# Antibody side chains at the surface of a SnoaL-like domain protein

The target was a SnoaL-like domain protein from an unclassified Amycolatopsis.

Target sequence: METVAEQFNARINAHDLTGLGRLMSDDHRFVDTGGNVVAGKRACLAAWSEFFVAFPEYRNVVDSVTTEGSRISITGHSICPGHPALEGPARWTAVISADELVAEWHVQQG

Starting antibody Fv: VH: EVQLQESGPSLVKPSQTLSLTCSVTGDSLGSMFRSWIRKFPGNKLEYMGYIFSTNLIAYHPSLKSRISITRDTSKNQHYLQLSSVTTEDTATYYCANHSLEYWGEGTLVTVSA VL: DIVLTQSPATLSVTPGDSVSLSCRASQSVRSYLHWYQQKSHESPRLLIKYASTLESGIPSRFSGSGSGTDFTLSINSVETEDFGMYFCQQSYTDIMTFGGGTKLEIK

Predicted starting complex, target first:
């Protein structure tokens, strides 16, 4: 049985904008490894759209998943042949809303 | 009707830092990718690098020790800094989006003593 | 780095001729190969994206073909406005690379 965070990552790996949108709260936020924020579902989907066009082979490999309250952390690494800036160990933390949507997706260096 | 415009000095002395600004207008979706390209005398084009976020940056390997690409989303600008320039860095510098569909007009930077 | 080798270096033609420009990649770039025109004192202009898709506003006399390592830009019935430099560019890797260019000039 997959967590909402794992479902979200599966949509990232499928490059599925519609699926990502269904899992996002309206106030969804993306937080990068430097703490910069893209706020709002529409802006985040636009950023994912641009990212998938640029990196059609990007995917995340999950090693472990940890749940603590409304926070779900996934550790693993990213693969994108030809794009070493995108590869390597990573941690993804999802904040889950009361209605079981992803309110925040935070990428951290693994 | 995305428009990009480079600005900065046209002449830089060897060993100094070349600093350029790209100003972007007409980007209603707020594209995140920002890149720099240069064209050397003799028509050789070199992709210098891009920034997507503060920690998703890629640089040409030959420039990695000398280059910094940054951006200010509130001003819709991005910046190139190239340190320790030599006459071999004389080129026309362009800013562009990631898909290279939209290019700035280019600015010639001459590195000369 | 993926090296893009363009040939010929120079093509001298008369307006009305049809021409083909070659771009060969040192390894497969799939269809992530794009073509640009650059006239003197102008910025590069995107003509063809993803090997064969004509960019909006580009005349239909331009076309592209190929995949993997071998790509062709074709111009059917060259017009005087077409003279200039043509570059291929790959976007398969982080550090995109450009070919050395083909100069299309009047005979």
């Amino acid at each position: 049985m997959e967590t909402v965070a794992e479902q979200f990552n599966a949509r990232i790996n499928a490059h599925d904008l519609t699926g990502l949108g269904r899992l996002m709260s309206d106030d969804h936020r993306f937080v990068d490894t430097g703490g910069n924020v893209v706020a709002g579902k529409r802006a985040c989907l636009a950023a994912w759209s641009e990212f998938f066009v640029a990196f059609p082979e990007y995917r995340n490999v999950v090693d472990s998943v940890t749940t603590e309250g409304s926070r779900i952390s996934i550790t693993g690494h990213s693969i994108c042949p030809g794009h070493p800036a995108l590869e390597g160990p990573a941690r993804w933390t999802a904040v889950i809303s009361a209605d079981e949507l992803v309110a925040e997706w935070h990428v951290q260096q693994g | 009707e995305v428009q990009l415009q480079e600005s900065g000095p046209s002449l830089v002395k060897p060993s100094q830092t070349l600093s350029l600004t790209c100003s972007v207008t007409g980007d209603s979706l707020g594209s995140m990718f920002r890149s720099w390209i240069r064209k050397f005398p003799g028509n050789k084009l070199e992709y210098m690098g891009y920034i997507f976020s503060t920690n998703l940056i890629a640089y040409h390997p030959s420039l990695k020790s000398r280059i910094s690409i940054t951006r200010d989303t509130s001003k819709n600008q991005h910046y190139l800094q190239l340190s320790s320039v030599t006459t071999e860095d004389t080129a026309t510098y362009y800013c562009a989006n990631h898909s290279l569909e939209y290019w700035g007009e280019g600015t010639l930077v001459t590195v000369s003593a | 780095d993926i090296v893009l080798t363009q040939s010929p270096a120079t093509l001298s033609v008369t307006p009305g001729d049809s021409v083909s420009l070659s771009c060969r990649a040192s390894q497969s770039v799939r269809s992530y190969l794009h073509w640009y025109q650059q006239k003197s004192h102008e910025s590069p202009r995107l003509l063809i994206k993803y090997a064969s898709t004509l960019e909006s506003g580009i005349p239909s006399r331009f076309s592209g073909s190929g995949s993997g390592t071998d790509f062709t830009l074709s111009i059917n019935s060259v017009e005087t406005e077409d003279f200039g430099m043509y570059f291929c560019q790959q976007s398969y890797t982080d550090i995109m690379t450009f070919g050395g260019g083909t100069k299309l000039e009047i005979k």

All structures and binding outcomes here were predicted by computation, and none was measured in an experiment.

## CDR-L3 and the target loop at G82

The first candidate carried light-chain T93I (each chain is numbered sequentially), and predicted affinity increased. Threonine had only grazed target G82 and H83, whereas isoleucine settled against G82. Glycine leaves its backbone exposed, so a larger nonpolar side chain probably covered that surface better. This candidate became the working design.

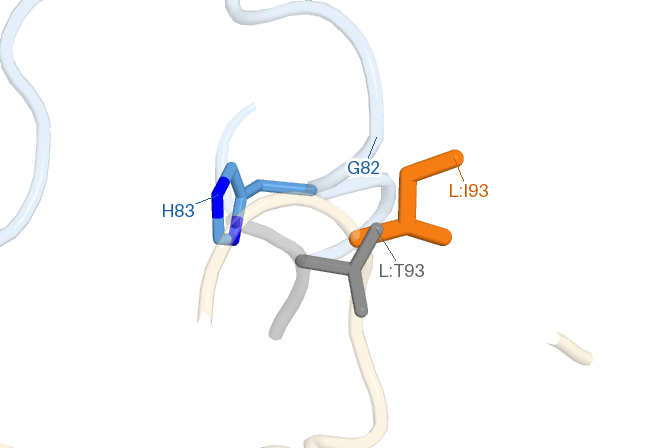
Light-chain T93I, with the old side chain in gray, the new one in orange, and target G82 and H83 in blue. Throughout, dashed lines are the polar contacts of just the one model drawn; some don't hold up in repeat predictions, and the text doesn't count them.

## The heavy-chain loops against the target's strands and helix

Heavy-chain S53L outperformed the working design in silico and was kept. Serine's hydrogen bond to target D32 gave way to contact between leucine and target F30. Covering an aromatic ring plausibly paid more than a polar bond that water could also supply.

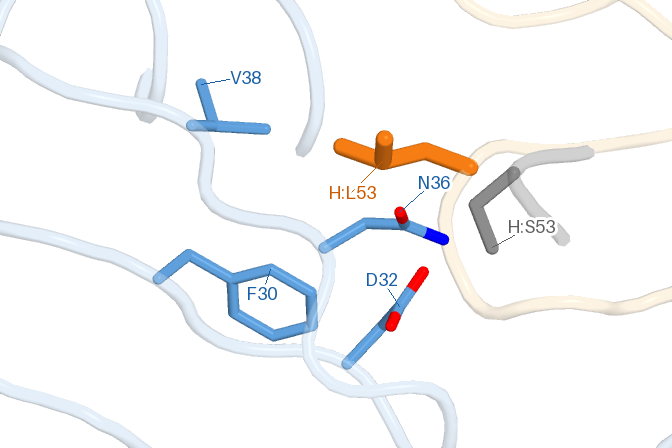
Heavy-chain S53L with target F30, D32, N36 and V38.

Heavy-chain F52N was predicted to bind far worse and was dropped. The phenylalanine in CDR-H2 had rested against target F51, but asparagine made only glancing contact with F51, F55 and L86. Heavy-chain L53 and T54 picked up contacts, while heavy-chain M32 lost its hold on target A47 and E50, and heavy-chain L56 lost target A85. A small amide apparently could not replace a ring in this hydrophobic patch.

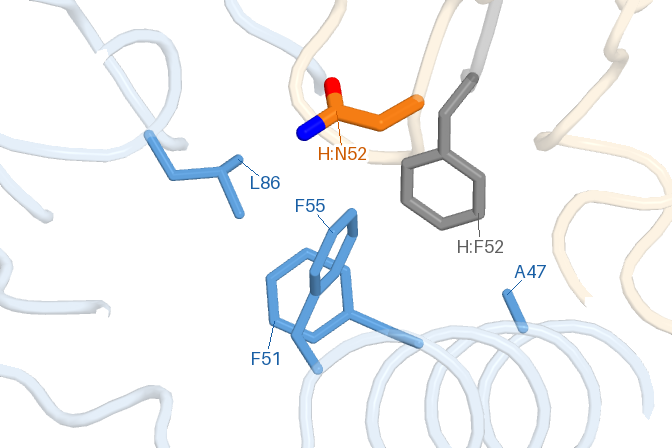
Heavy-chain F52N among target A47, F51, F55 and L86.

With heavy-chain F33I, predicted affinity hardly moved, so F33 stayed. Isoleucine at this CDR-H1 position still met target E50 and F55, losing A54 but making a backbone hydrogen bond to E50. Neighbouring contacts shifted in both directions. A branched hydrophobic side chain seemed able to do most of the ring's work.

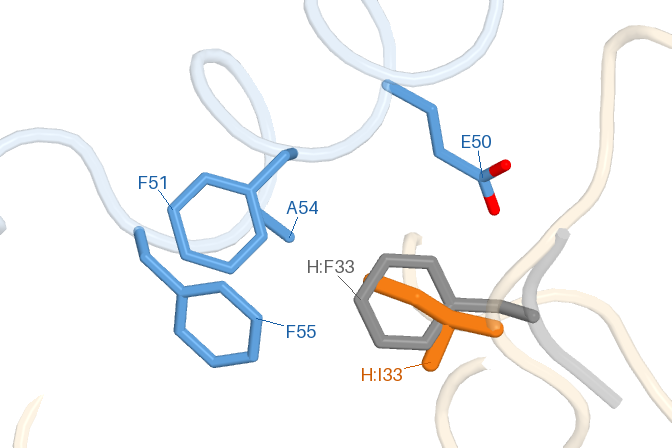
Heavy-chain F33I beside target E50, F51, A54 and F55.

Heavy-chain L53I performed about as well as the working design in silico and was not adopted. Isoleucine retained leucine's contact with target F30 and also reached D32 and V38. The wider footprint brought no clear gain, suggesting that covering F30 was what counted.

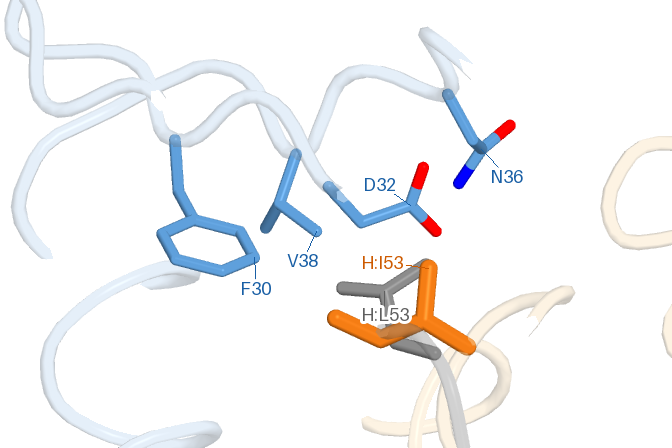
Heavy-chain L53I with target F30, D32, N36 and V38.

Heavy-chain N55F left predicted affinity essentially level, and N55 remained. In this model, asparagine sat at the fringe of target D32, T33, G34 and N36, and phenylalanine leaned against D32. An acidic residue probably offered the ring little hydrophobic reward.

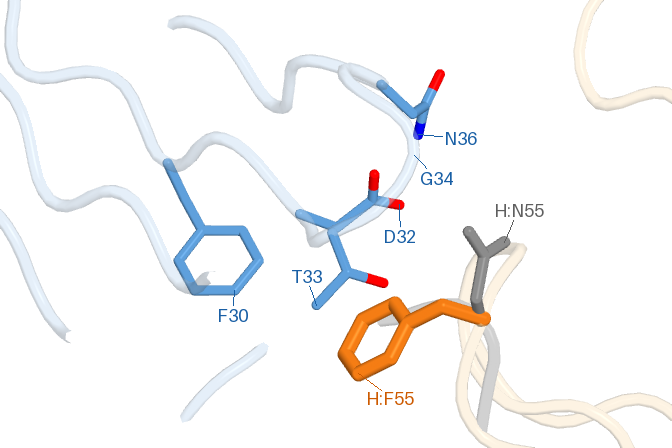
Heavy-chain N55F near target F30, D32, T33, G34 and N36.

The candidate with heavy-chain F52H underperformed by a wide margin in silico and was discarded. Histidine scarcely reached target F51, where phenylalanine had fitted closely, and heavy-chain Y50 lost its contact with target F55. Taken with the asparagine result, this suggested that the site needed phenylalanine's hydrophobic bulk, which a smaller polar ring could not provide.

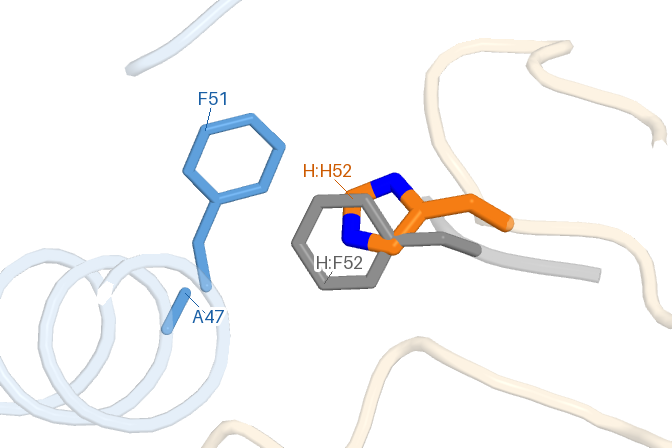
Heavy-chain F52H beside target A47 and F51.

## The light chain at target E57 and H83

Predicted affinity decreased with light-chain R30Q/I93G, and neither change was kept. Arginine in CDR-L1 had formed a salt bridge with target E57, which neutral glutamine only brushed. Glycine gave up isoleucine's contact with target G82, and heavy-chain L29 lost target A46. Either substitution could have been costly, but their effects were not separated.

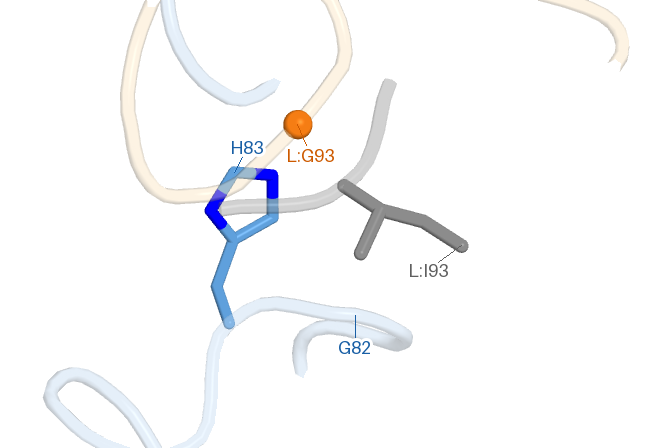
Light-chain I93G with target G82 and H83.

Light-chain D94E was predicted to bind about equally well, leaving D94 in place. Both acids made a backbone-to-backbone hydrogen bond with target G82 and lay against H83. Glutamate lost the hydrogen bond to H83 but reached P84, while light-chain I93 and heavy-chain L29 shed contacts. The site appeared to accept either length of acidic side chain.

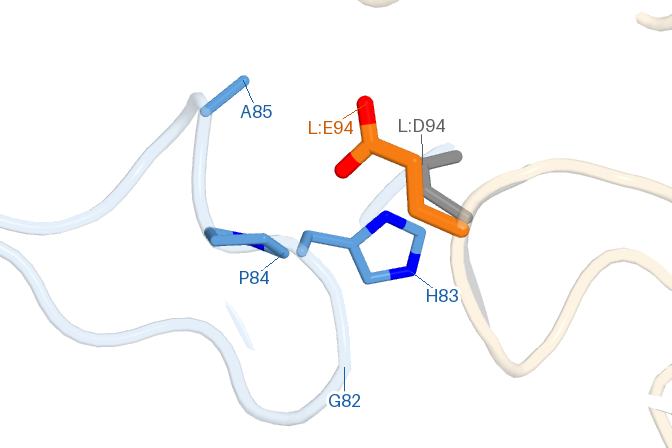
Light-chain D94E alongside target G82, H83, P84 and A85.

## CDR-H1 along the target helix

Heavy-chain M32F increased predicted affinity and entered the working design. Methionine had contacted target V38 and A47. Phenylalanine lay along A46, A47 and E50 and preserved the backbone hydrogen bond to E50, although heavy-chain S31 lost its own bond to that residue. Alanines leave a shallow nonpolar face on a helix, which likely suited a flat ring.

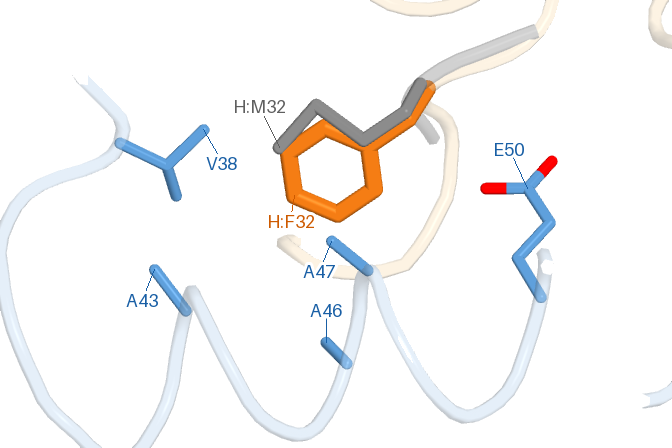
Heavy-chain M32F with target V38, A43, A46, A47 and E50.

## CDR-H2 at the target turn from D32 to N36

Heavy-chain T54D made no appreciable difference in silico, so threonine was retained. Aspartate stayed against target N36 but lost threonine's hydrogen bonds to D32 and N36. Elsewhere, heavy-chain S31 regained its bond to target E50 and light-chain Y32 met target E57, which may have offset the loss.

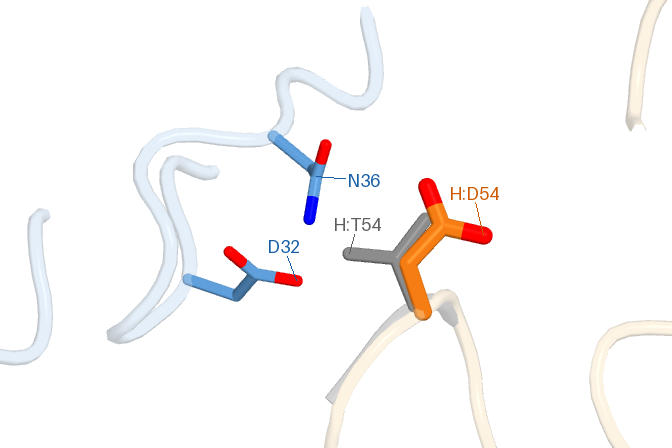
Heavy-chain T54D beside target D32 and N36.

Predicted affinity also held steady with heavy-chain N55Q, which was not carried forward. In the current working design, asparagine hydrogen-bonded to target T33. The longer glutamine rested on G34 instead, and the bond from heavy-chain S31 to target E50 returned. The T33 bond therefore looked replaceable.

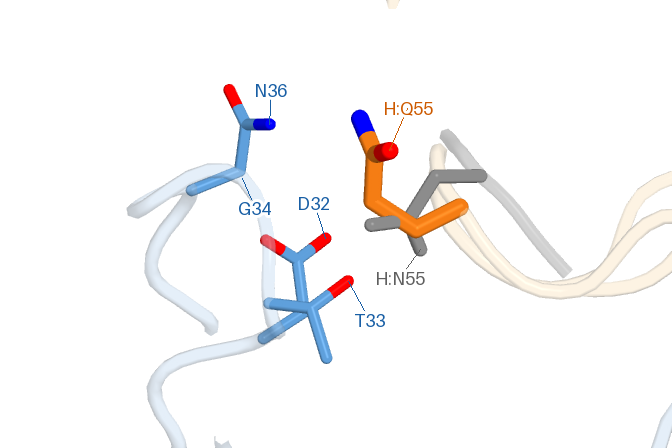
Heavy-chain N55Q near target D32, T33, G34 and N36.

## CDR-H1 and CDR-L3 together

Heavy-chain G30S/light-chain D94L sharply decreased predicted affinity, and the working design stood. Serine, like glycine, only skimmed target A46 and E50. Leucine remained against target H83 but lost both aspartate's hydrogen bond to it and the backbone bond with G82. Since glutamate had been tolerated, removing the acidic group was a plausible cause. Replacing glycine can also strain a loop, however, and neither change was tried alone.

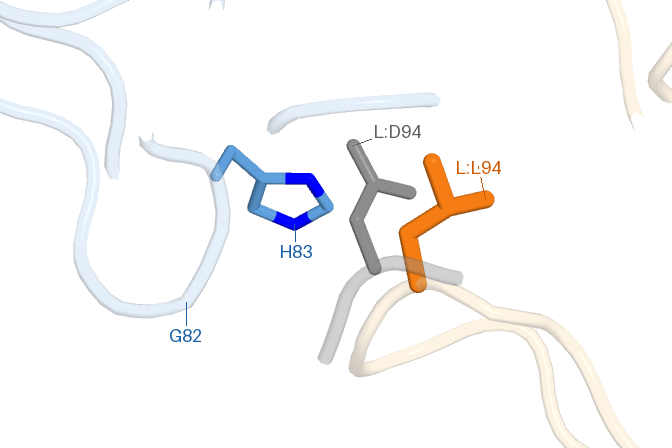
Light-chain D94L with target G82 and H83.

## The target loops at T33 and G82

Heavy-chain N55F, now tried with heavy-chain F32 present, again roughly matched the working design in silico and was left out. The ring contacted target D32 and T33 in place of asparagine's hydrogen bond to T33. This position seemed to have little preference between an amide and an aromatic ring.

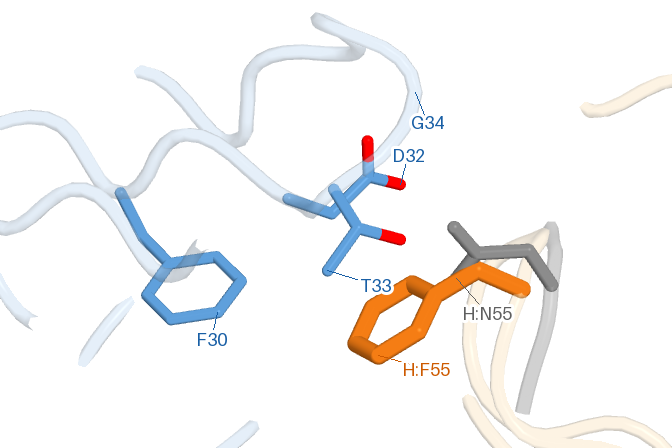
Heavy-chain N55F with target F30, D32, T33 and G34.

Light-chain Y92T/I93L was predicted to bind better, and both changes were kept. Tyrosine had made a backbone hydrogen bond to target H83, whereas threonine sat loosely beside P81, G82 and H83. Leucine covered target G82, as isoleucine had. These contacts did not explain the gain, and neither change could be credited separately.

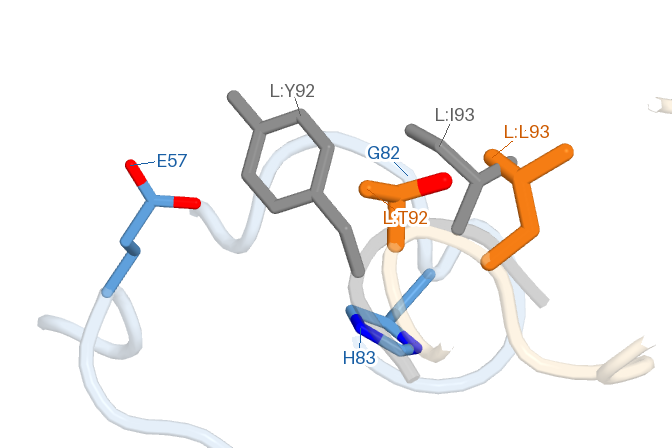
Light-chain Y92T/I93L with target E57, G82 and H83.

## The whole interface

The best design combined heavy-chain M32F/S53L with light-chain Y92T/T93L. It was predicted to bind far better than the starting antibody, and its interface was modelled with confidence.

Final sequence: VH: EVQLQESGPSLVKPSQTLSLTCSVTGDSLGSFFRSWIRKFPGNKLEYMGYIFLTNLIAYHPSLKSRISITRDTSKNQHYLQLSSVTTEDTATYYCANHSLEYWGEGTLVTVSA VL: DIVLTQSPATLSVTPGDSVSLSCRASQSVRSYLHWYQQKSHESPRLLIKYASTLESGIPSRFSGSGSGTDFTLSINSVETEDFGMYFCQQSTLDIMTFGGGTKLEIK

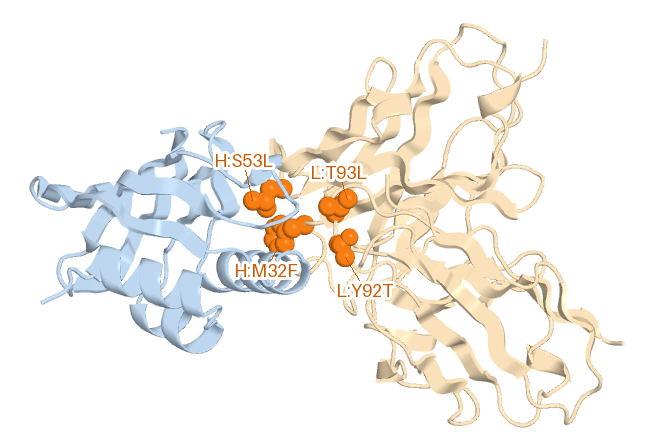
The final complex, with the target in pale blue, the binder in pale orange, and side chains that differ from the start as orange spheres.

The predictions favored a hydrophobic heavy-chain surface against this target. Heavy-chain F52 at target F51 was the clearest requirement. Around it, the models preferred phenylalanine at heavy-chain 32 over the helix alanines, and leucine or isoleucine at heavy-chain 53 against target F30. Heavy-chain 33 accepted phenylalanine or isoleucine near target F55, while heavy-chain 54 and 55 tolerated the changes tried without benefit.

On the light chain, the favored designs placed a branched nonpolar residue at 93 over target G82, with leucine doing well in combination with threonine at 92. They also kept an acid at light-chain 94 beside target H83 and arginine at light-chain 30 opposite target E57. The predictions argued most directly against smaller, polar residues at heavy-chain 52. They also cautioned against removing those light-chain charges or shrinking light-chain 93 to glycine, though that evidence came only from paired changes.